# Tuning a minibinder against ATP synthase subunit delta

The target is ATP synthase F1 subunit delta from Clostridiaceae: MAKLVSKVYGDALFEEALERQEVDALFEEVKSLQAVFVNNQDLAGLLDNPKIGKEEKNGIIQEVFGGRVSETLMGFLTVIVEKGRQKEINAICEYFINTVKEYKKIGVAYVTSAVELKEEQKAQLLGKTAWHNQLSGV

The starting design is a 72-residue minibinder: DLKKAILAILERFAEKIKKSGNPDLIKRYDELYSEVTNNPDFTEKDFKKFLRAIHRLMDDLEKDEEEKAKAQ

Co-folded model of the target and the binder:
């Protein structure tokens, strides 16, 4: 169960990071986020308290992380709390971090072995709403 | 600013603690708020300490509400 949740949520964040061209930035932000939760286990404990409403939990997240992480990561955290997955935050972060590390290994090998560069101009598309759609069944 | 974050979190819970009607919880909240406010050199160690205190206070509020529900 925990392994499946971390995969679904971690993959969703990684796909969004790729589409927004924010992989490196989110990589650093997610490492910092994980460190905060590891060093302050009472934060997850508060987020898990059933007497604290979801709006209040989102407020706590905003007070601790607001202005320190991207809107992409803030939106992702909001969905994690709305889905009641706050206990899985460390595992989700670990999954995402490892996914980016593997992606960078593939990217390095590709550049080393291939000379051809693809030119792509991307239309930007998804925000918080796309994540709710991706995670609605999980 | 870690001190501001802790104060903002405390302030979000003020009404829940007050509405509990539990004098021990209210006293603990007031003492905690005062201790944070009067801390001139707020550090990361203080953040961890006060976050733990808030976590315990809210756990005890949950237990208080469960016991009142049983009495009904």
């Amino acid at each position: 169960m925990a392994k499946l949740v971390s995969k679904v949520y971690g993959d969703a964040l990684f796909e969004e990071a790729l589409e927004r061209q924010e992989v490196d930035a989110l990589f650093e932000e997610v490492k910092s986020l994980q460190a905060v939760f590891v060093n302050n286990q009472d934060l997850a404990g508060l987020l898990d308290n059933p007497k604290i409403g979801k709006e209040e939990k989102n407020g706590i997240i905003q007070e601790v992380f607001g202005g320190r992480v991207s809107e992409t990561l803030m939106g992702f955290l909001t969905v994690i709390v709305e889905k009641g997955r706050q206990k899985e935050i460390n595992a989700i972060c670990e999954y995402f971090i490892n996914t980016v590390k593997e992606y960078k290994k593939i990217g390095v090998a590709y550049v080393t072995s291939a000379v051809e560069l693809k030119e792509e101009q991307k239309a930007q598309l998804l925000g918080k709403t796309a994540w709710h759609n991706q995670l609605s069944g999980v | 600013d870690l001190k501001k974050a802790i104060l903002a979190i405390l302030e979000r819970f003020a009404e829940k603690i007050k509405k509990s009607g539990n004098p021990d919880l209210i006293k603990r909240y007031d003492e905690l708020y005062s201790e944070v406010t009067n801390n001139p050199d707020f550090t990361e160690k203080d953040f961890k300490k006060f976050l733990r205190a808030i976590h315990r206070l809210m756990d005890d509020l949950e237990k208080d509400e469960e016991e009142k529900a049983k009495a009904q």

The site spans the target's helical residues Asn39 to Val64 and nearby loops. It mixes hydrophobic side chains (Leu43, Leu46, Ile52, Ile60) with charged ones (Asp42, Lys51, Glu56, Glu63). The binder meets it with helices 1 and 3.

All structures and binding effects here are computed, and only experiments could confirm them. Each variant is built on and compared with the reference, the best design so far.

## A8G

Problem: What does removing a methyl group from helix 1 do?

Solution: A8G gives stronger predicted binding and becomes the reference. The binder's Ala8 rests against target Glu63, while glycine only grazes it. Glycine usually costs helix stability, but here it may let the helices settle together more comfortably.

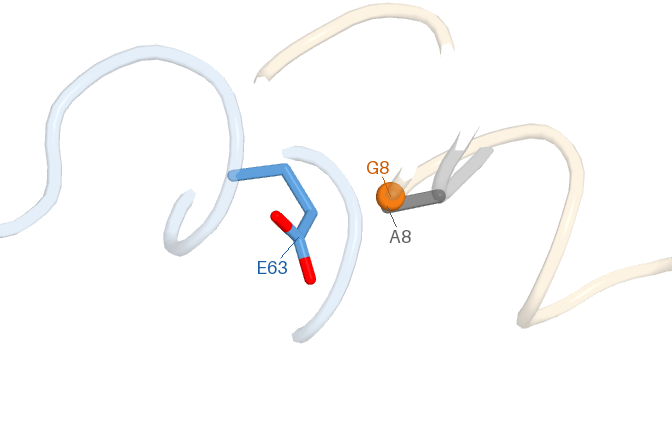
A8G beside target Glu63, with the old side chain gray, the new one orange and target residues blue. Here and below, any dashes link polar atoms that lie close in one sampled model; only those that persist from model to model count as bonds in the text.

## K4Q and K48A

Problem: What happens when two binder lysines become neutral?

Solution: With K4Q and K48A, predicted binding is about the same, so the reference stays. Position 4 skims target Glu63 either way. Ala48 loses the lysine's hydrogen bond to the target's Asn39 backbone, and bonds to target Lys51 also disappear elsewhere. These polar links seem dispensable here.

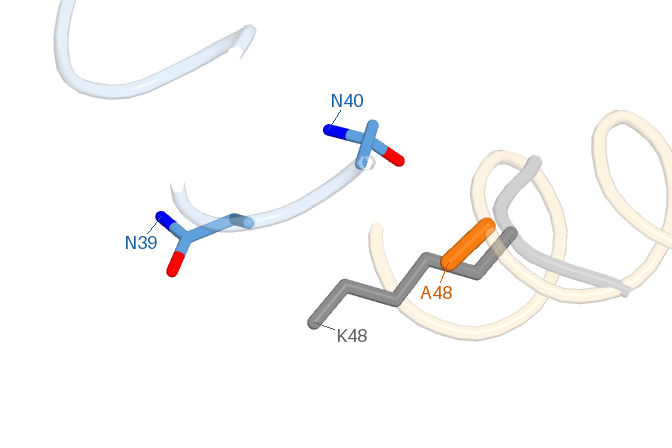
K48A near target Asn39 and Asn40.

## R12Q, K48T and L51K

Problem: How do polar substitutions across both helices fare?

Solution: R12Q, K48T and L51K make predicted binding much weaker, and the variant has no reliable modelled placement. In the reference, binder Arg12 pairs with target Glu63, Lys48 bonds to the target's Asn39 backbone, and Leu51 lies against target Asp42, Leu43 and Leu46. Putting a charge beside those leucines is a plausible culprit, though it is not tested alone.

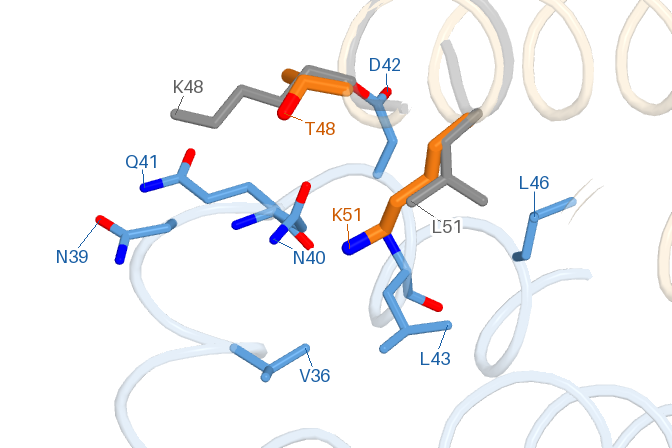
L51K and K48T laid onto the reference pose, near target Asn40, Asp42, Leu43 and Leu46.

## E11R, R12V and H55R

Problem: What comes of rearranging the binder's arginines?

Solution: Predicted binding is stronger with E11R, R12V and H55R, and all three carry forward. Binder Arg55 keeps the histidine's contacts with target Asp42, Gly45 and Leu46, but replaces a hydrogen bond to Asp42 with a salt bridge. Val12 gives up the bridge to target Glu63 and sits against Glu56 and Gly59. Position 11 makes no lasting contact. The new charge pair and compact valine may both help.

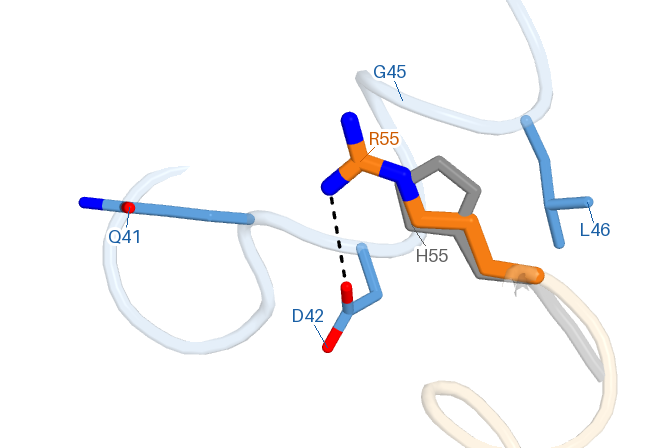
H55R with target Asp42, Gly45 and Leu46.

## D1S and E62H

Problem: What if the binder loses two acidic side chains?

Solution: D1S and E62H strengthen predicted binding, making a new reference. The binder's first residue keeps its backbone hydrogen bond to target Arg68, and position 62 still leans on target Lys51. These contacts don't explain the gain, although less negative charge could suit a site with several acids.

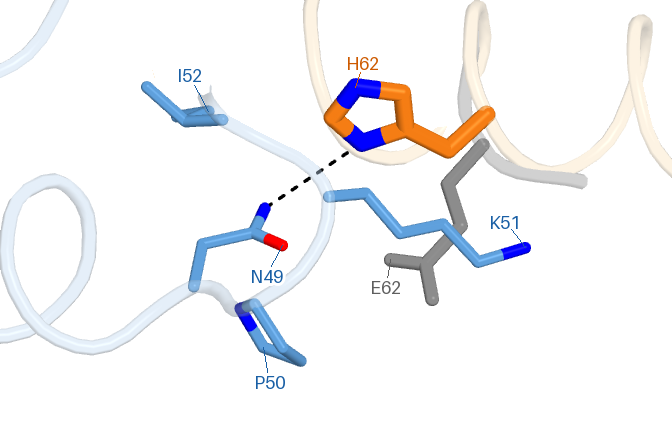
E62H beside target Pro50 and Lys51.

## L2W, G8H, R52Y and D59S

Problem: How does the binder respond to three new rings and a serine?

Solution: Predicted binding is much weaker with L2W, G8H, R52Y and D59S. Binder Trp2 reaches target Val36 and Arg68, while His8 bonds to the target's Glu56 backbone and presses against Gly59, Ile60 and Glu63. Tyr52 stays on target Asp42, and Ser59 is out of contact. However, binder Ser1 loses target Arg68 and Val12 loses Gly59, suggesting that the added bulk displaces helix 1.

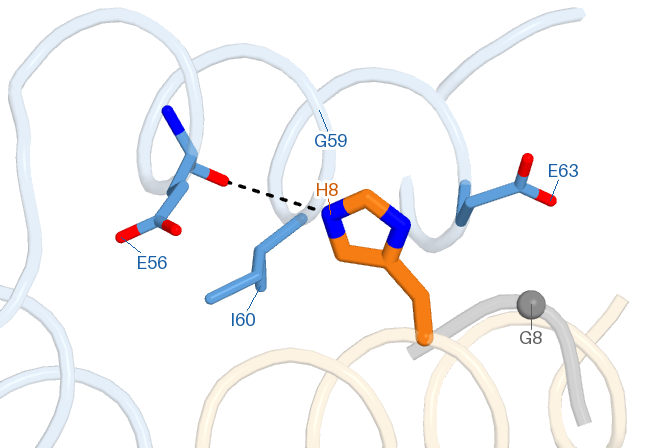
G8H among target Glu56, Gly59, Ile60 and Glu63.

## K4R, A5I, R52F and R55K

Problem: What do two basic swaps and two larger hydrophobic groups do together?

Solution: K4R, A5I, R52F and R55K weaken predicted binding. Binder Arg4 remains peripheral and Ile5 meets target Val64, but Ser1 loses its bond to target Arg68. Phe52 and Lys55 both touch target Asp42 without forming a salt bridge. Losing the Arg55 bridge may matter, since lysine lacks arginine's broad, forked tip.

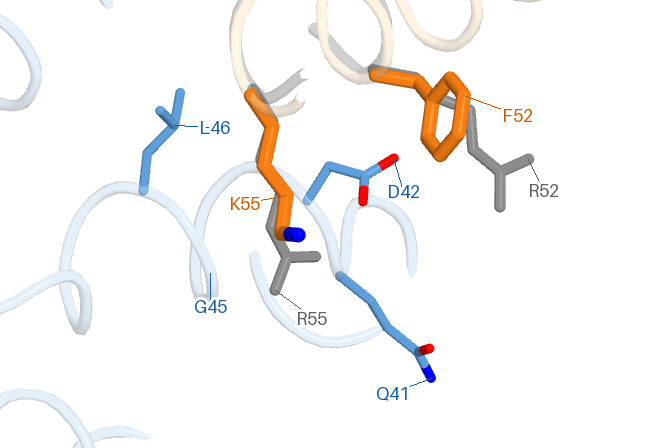
R55K and R52F around target Asp42, Gly45 and Leu46.

## A5M, F47T, R52Y and E66Y

Problem: What follows from moving the aromatic groups along helix 3 and enlarging position 5?

Solution: The variant with A5M, F47T, R52Y and E66Y has weaker predicted binding. Binder Met5 gains target Val64, and Tyr52 keeps touching Asp42. Yet Thr47 loses the phenylalanine's contact with target Asn40, Tyr66 loses the glutamate's salt bridge to target Lys51, and the Ser1 bond goes too. The losses apparently outweigh the gain.

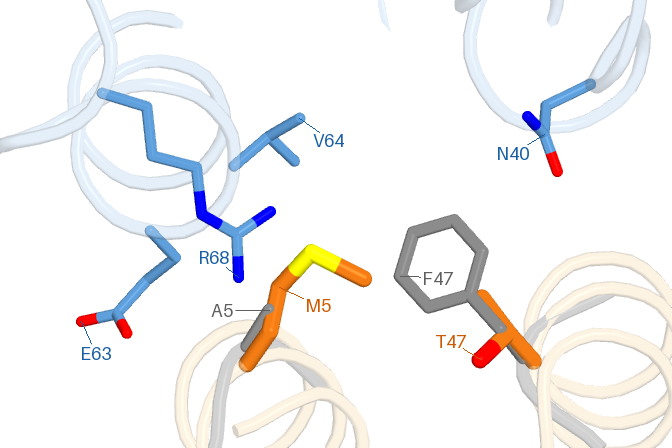
A5M and F47T with target Asn40, Glu63, Val64 and Arg68.

## F13Y

Problem: How much difference does one hydroxyl group make in helix 1?

Solution: F13Y alone makes predicted binding much weaker. Binder Phe13 nestles among target Leu46, Ile52, Glu56 and Ile60. Tyrosine keeps the hydrophobic neighbours but loses Glu56, and binder Val12 slips off target Gly59. This greasy patch probably offers the hydroxyl neither room nor a hydrogen-bond partner.

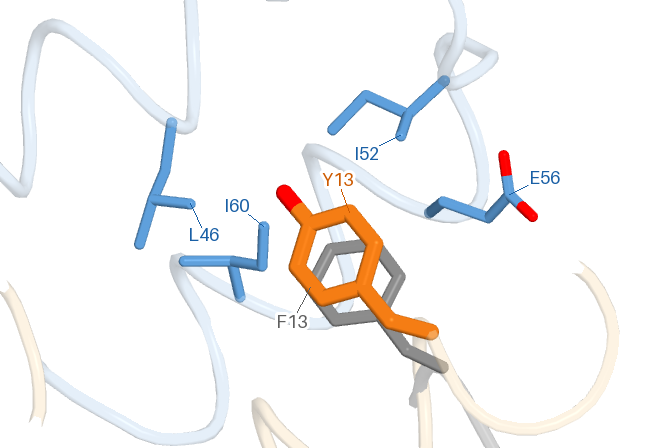
F13Y amid target Leu46, Ile52, Glu56 and Ile60.

## V12Q, E15D and R52K

Problem: What does a glutamine do alongside two charge-preserving changes?

Solution: V12Q, E15D and R52K leave predicted binding much weaker. Binder Gln12 bonds to the target's Gly59 backbone but drops the valine's contact with Glu56. Position 15 stays off the interface, and Lys52 still touches target Asp42. Elsewhere, binder Phe13 loses target Leu46 and Ser1 loses Arg68, so the new hydrogen bond may come with a poorer fit.

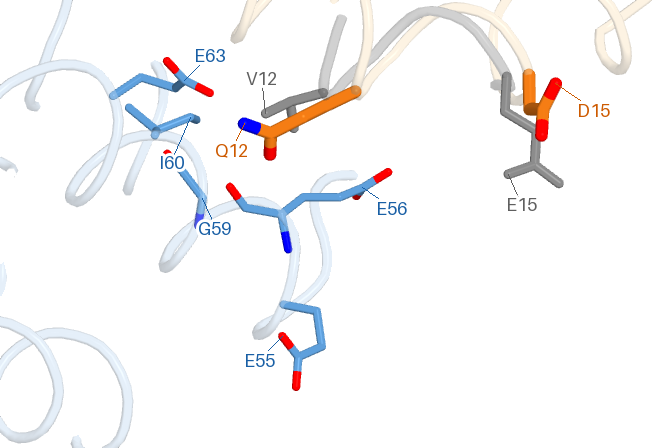
V12Q and E15D near target Glu56, Gly59 and Glu63.

## I9L, F13Y and R55Y

Problem: How do a leucine and two tyrosines fare?

Solution: Predicted binding falls sharply with I9L, F13Y and R55Y, and no dependable complex emerges. The changes affect binder Ile9 on target Ile60, Phe13 in the hydrophobic patch, and Arg55 paired with target Asp42. F13Y is damaging alone, so the other two cannot be judged.

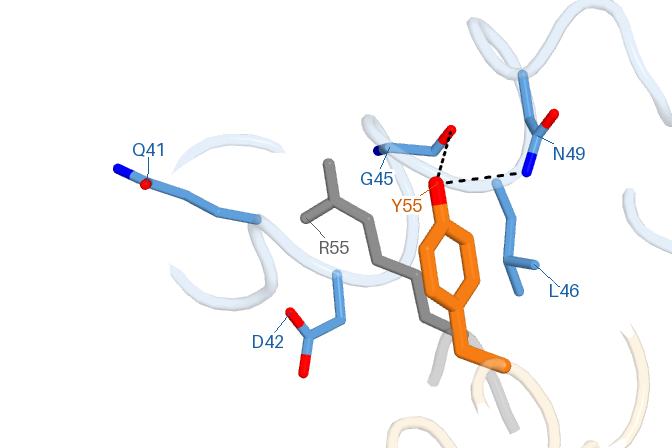
R55Y beside target Asp42, Gly45 and Leu46.

## L2Y, K16E, L51I and R55H

Problem: What happens when a charge reversal joins three other changes?

Solution: L2Y, K16E, L51I and R55H leave predicted binding essentially unchanged, and the reference stands. Binder Glu16 trades a bond to the target's Lys51 backbone and a salt bridge to Glu56 for a like charge near Glu56. His55 hydrogen-bonds to target Asp42, Ile51 touches Asp42, Leu43 and Leu46, and Tyr2 only brushes Arg68. The contacts don't explain why the apparent repulsion is tolerated.

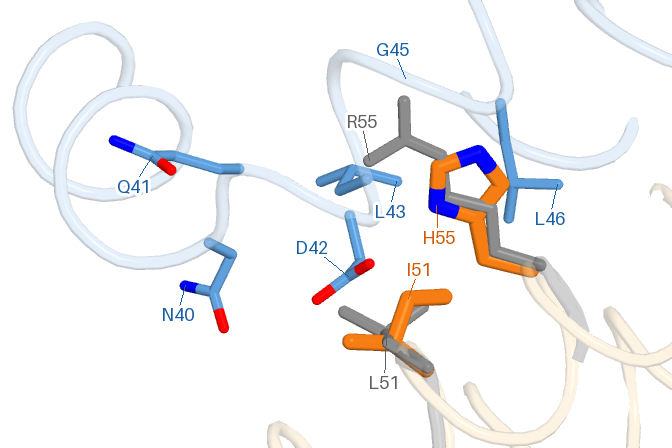
R55H and L51I with target Asp42, Leu43 and Leu46.

## I9A, F13Y and F47S

Problem: What if two side chains shrink while position 13 becomes tyrosine?

Solution: I9A, F13Y and F47S give far weaker predicted binding, with no trustworthy pose. Alanine and serine remove much of the bulk that binder Ile9 and Phe47 set against target Ile60 and Asn40, respectively. That may add to the damage, but Tyr13 could account for much of it.

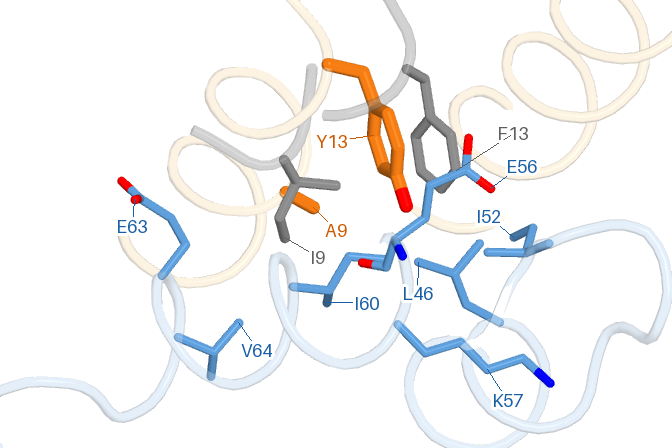
F13Y and I9A near target Leu46, Ile52, Ile60 and Val64.

## L51I

Problem: Does it matter where this helix 3 side chain branches?

Solution: On its own, L51I weakens predicted binding. Binder Leu51 touches target Asn40 and Leu43, whereas isoleucine touches Asp42 and Leu43. Branching nearer the backbone may fit less well, a cost that other changes perhaps offset in the earlier combination.

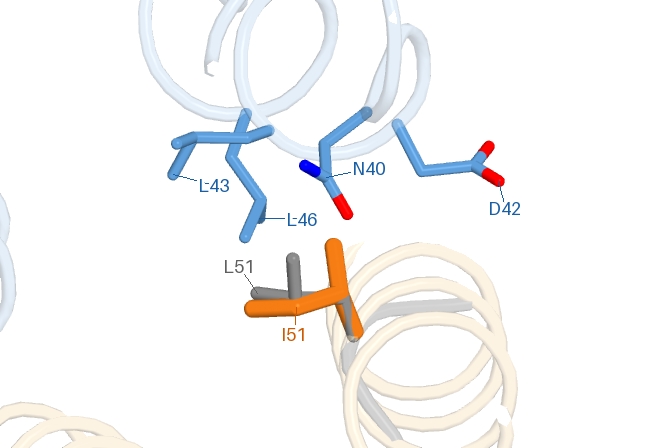
L51I among target Asn40, Asp42, Leu43 and Leu46.

## K4Q, K16R, K18R and H62I

Problem: What is the effect of replacing three lysines and a histidine?

Solution: Predicted binding is stronger with K4Q, K16R, K18R and H62I, which form the new reference. Binder Arg16 preserves the bond to the target's Lys51 backbone and the bridge to Glu56. Ile62 lies along target Lys51, whose hydrocarbon stem may suit it. Gln4 and Arg18 have little or no contact. Binder Ile9 gains target Val64, while Phe13 and Ile54 lose Leu46. No single change clearly explains the gain.

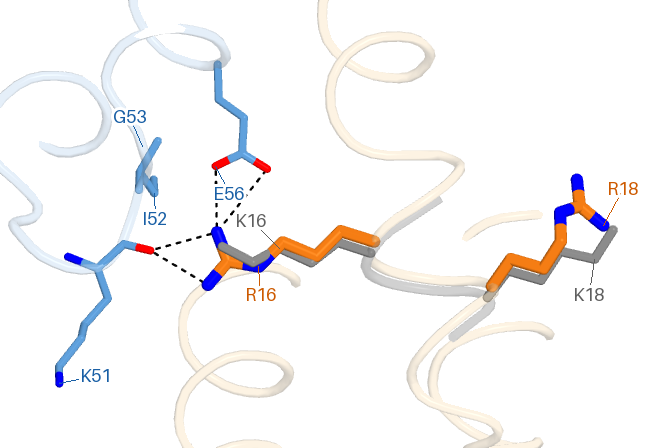
K16R and K18R with target Lys51, Ile52 and Glu56.

## F13M and R16W

Problem: What if the aromatic group moves one turn along helix 1?

Solution: F13M with R16W greatly weakens predicted binding. Binder Met13 fails to keep the phenylalanine's hold on target Ile52, Glu56 and Ile60. Trp16 covers Ile52 and Glu56 but loses the arginine's hydrogen bond and salt bridge. A ring at 16 seems a poor substitute for filling the patch from 13.

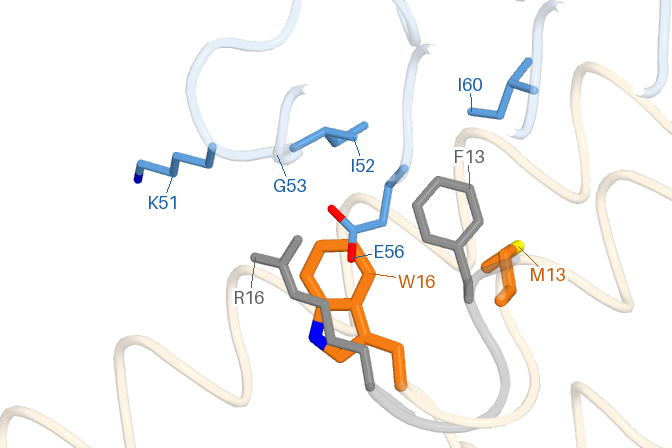
R16W and F13M near target Lys51, Ile52, Glu56 and Ile60.

## S1P, G8F, F47G and L51K

Problem: How does the binder take a proline, a ring, a glycine and a charge?

Solution: With S1P, G8F, F47G and L51K, predicted binding is much weaker and the placement is uncertain. Phe8 may crowd target Glu63, while Gly47 and Lys51 remove the binder's hydrophobic cover over target Asn40. Pro1 could disturb the backbone bond to target Arg68. Their separate costs are unknown.

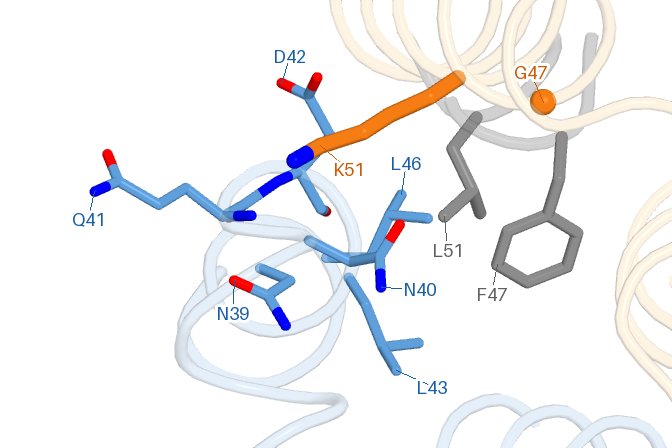
L51K and F47G laid onto the reference pose, near target Asn40, Asp42 and Leu43.

## F13L

Problem: What does leucine do in place of phenylalanine in helix 1?

Solution: F13L leaves predicted binding about level, and the reference is kept. Binder Leu13 retains target Glu56 but loses Ile52 and Ile60, while binder Met58 picks up Ile52. That compensation may be why a smaller nonpolar group is tolerated.

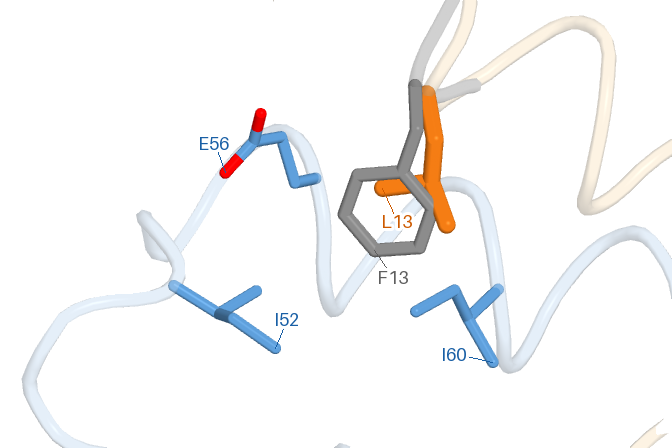
F13L beside target Ile52, Glu56 and Ile60.

## The resulting design

The best design overall is the reference completed by K4Q, K16R, K18R and H62I: SLKQAILGILRVFAERIRKSGNPDLIKRYDELYSEVTNNPDFTEKDFKKFLRAIRRLMDDLIKDEEEKAKAQ

It also carries D1S, A8G, E11R, R12V and H55R. Its interface is confidently modelled, and predicted binding is much stronger than at the start.

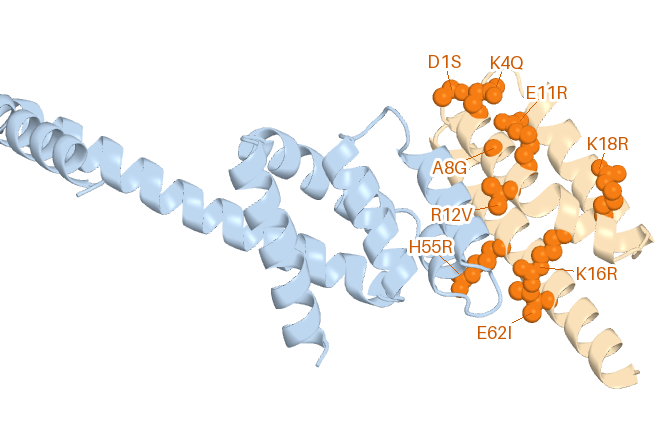
The final complex, with the target pale blue, the binder pale orange and side chains that differ from the start as orange spheres.

## What this target wants

On binder helix 1, the predictions favor a nonpolar group at 13, phenylalanine or leucine, facing the target's Ile52, Glu56 and Ile60. Ile9 and Val12 flank it, and glycine beats alanine at 8. On helix 3, they favor leucine over isoleucine at 51, with Phe47 beside it at target Asn40.

Around this core, the best model pairs binder Arg52 and Arg55 with target Asp42, Arg16 with target Glu56, and Glu66 with target Lys51, which Ile62 also touches. These preferences are less certain, since they come from combined changes, and a variant with Glu16 and His55 holds level.

The clearest thing to avoid is tyrosine at 13. Bulk at 8, glutamine at 12, lysine at 51 and replacements of Phe47 or Arg52 appear only in variants with weaker predicted binding, though never alone. Overall, the predictions favor preserving a close fit over simply adding contacts.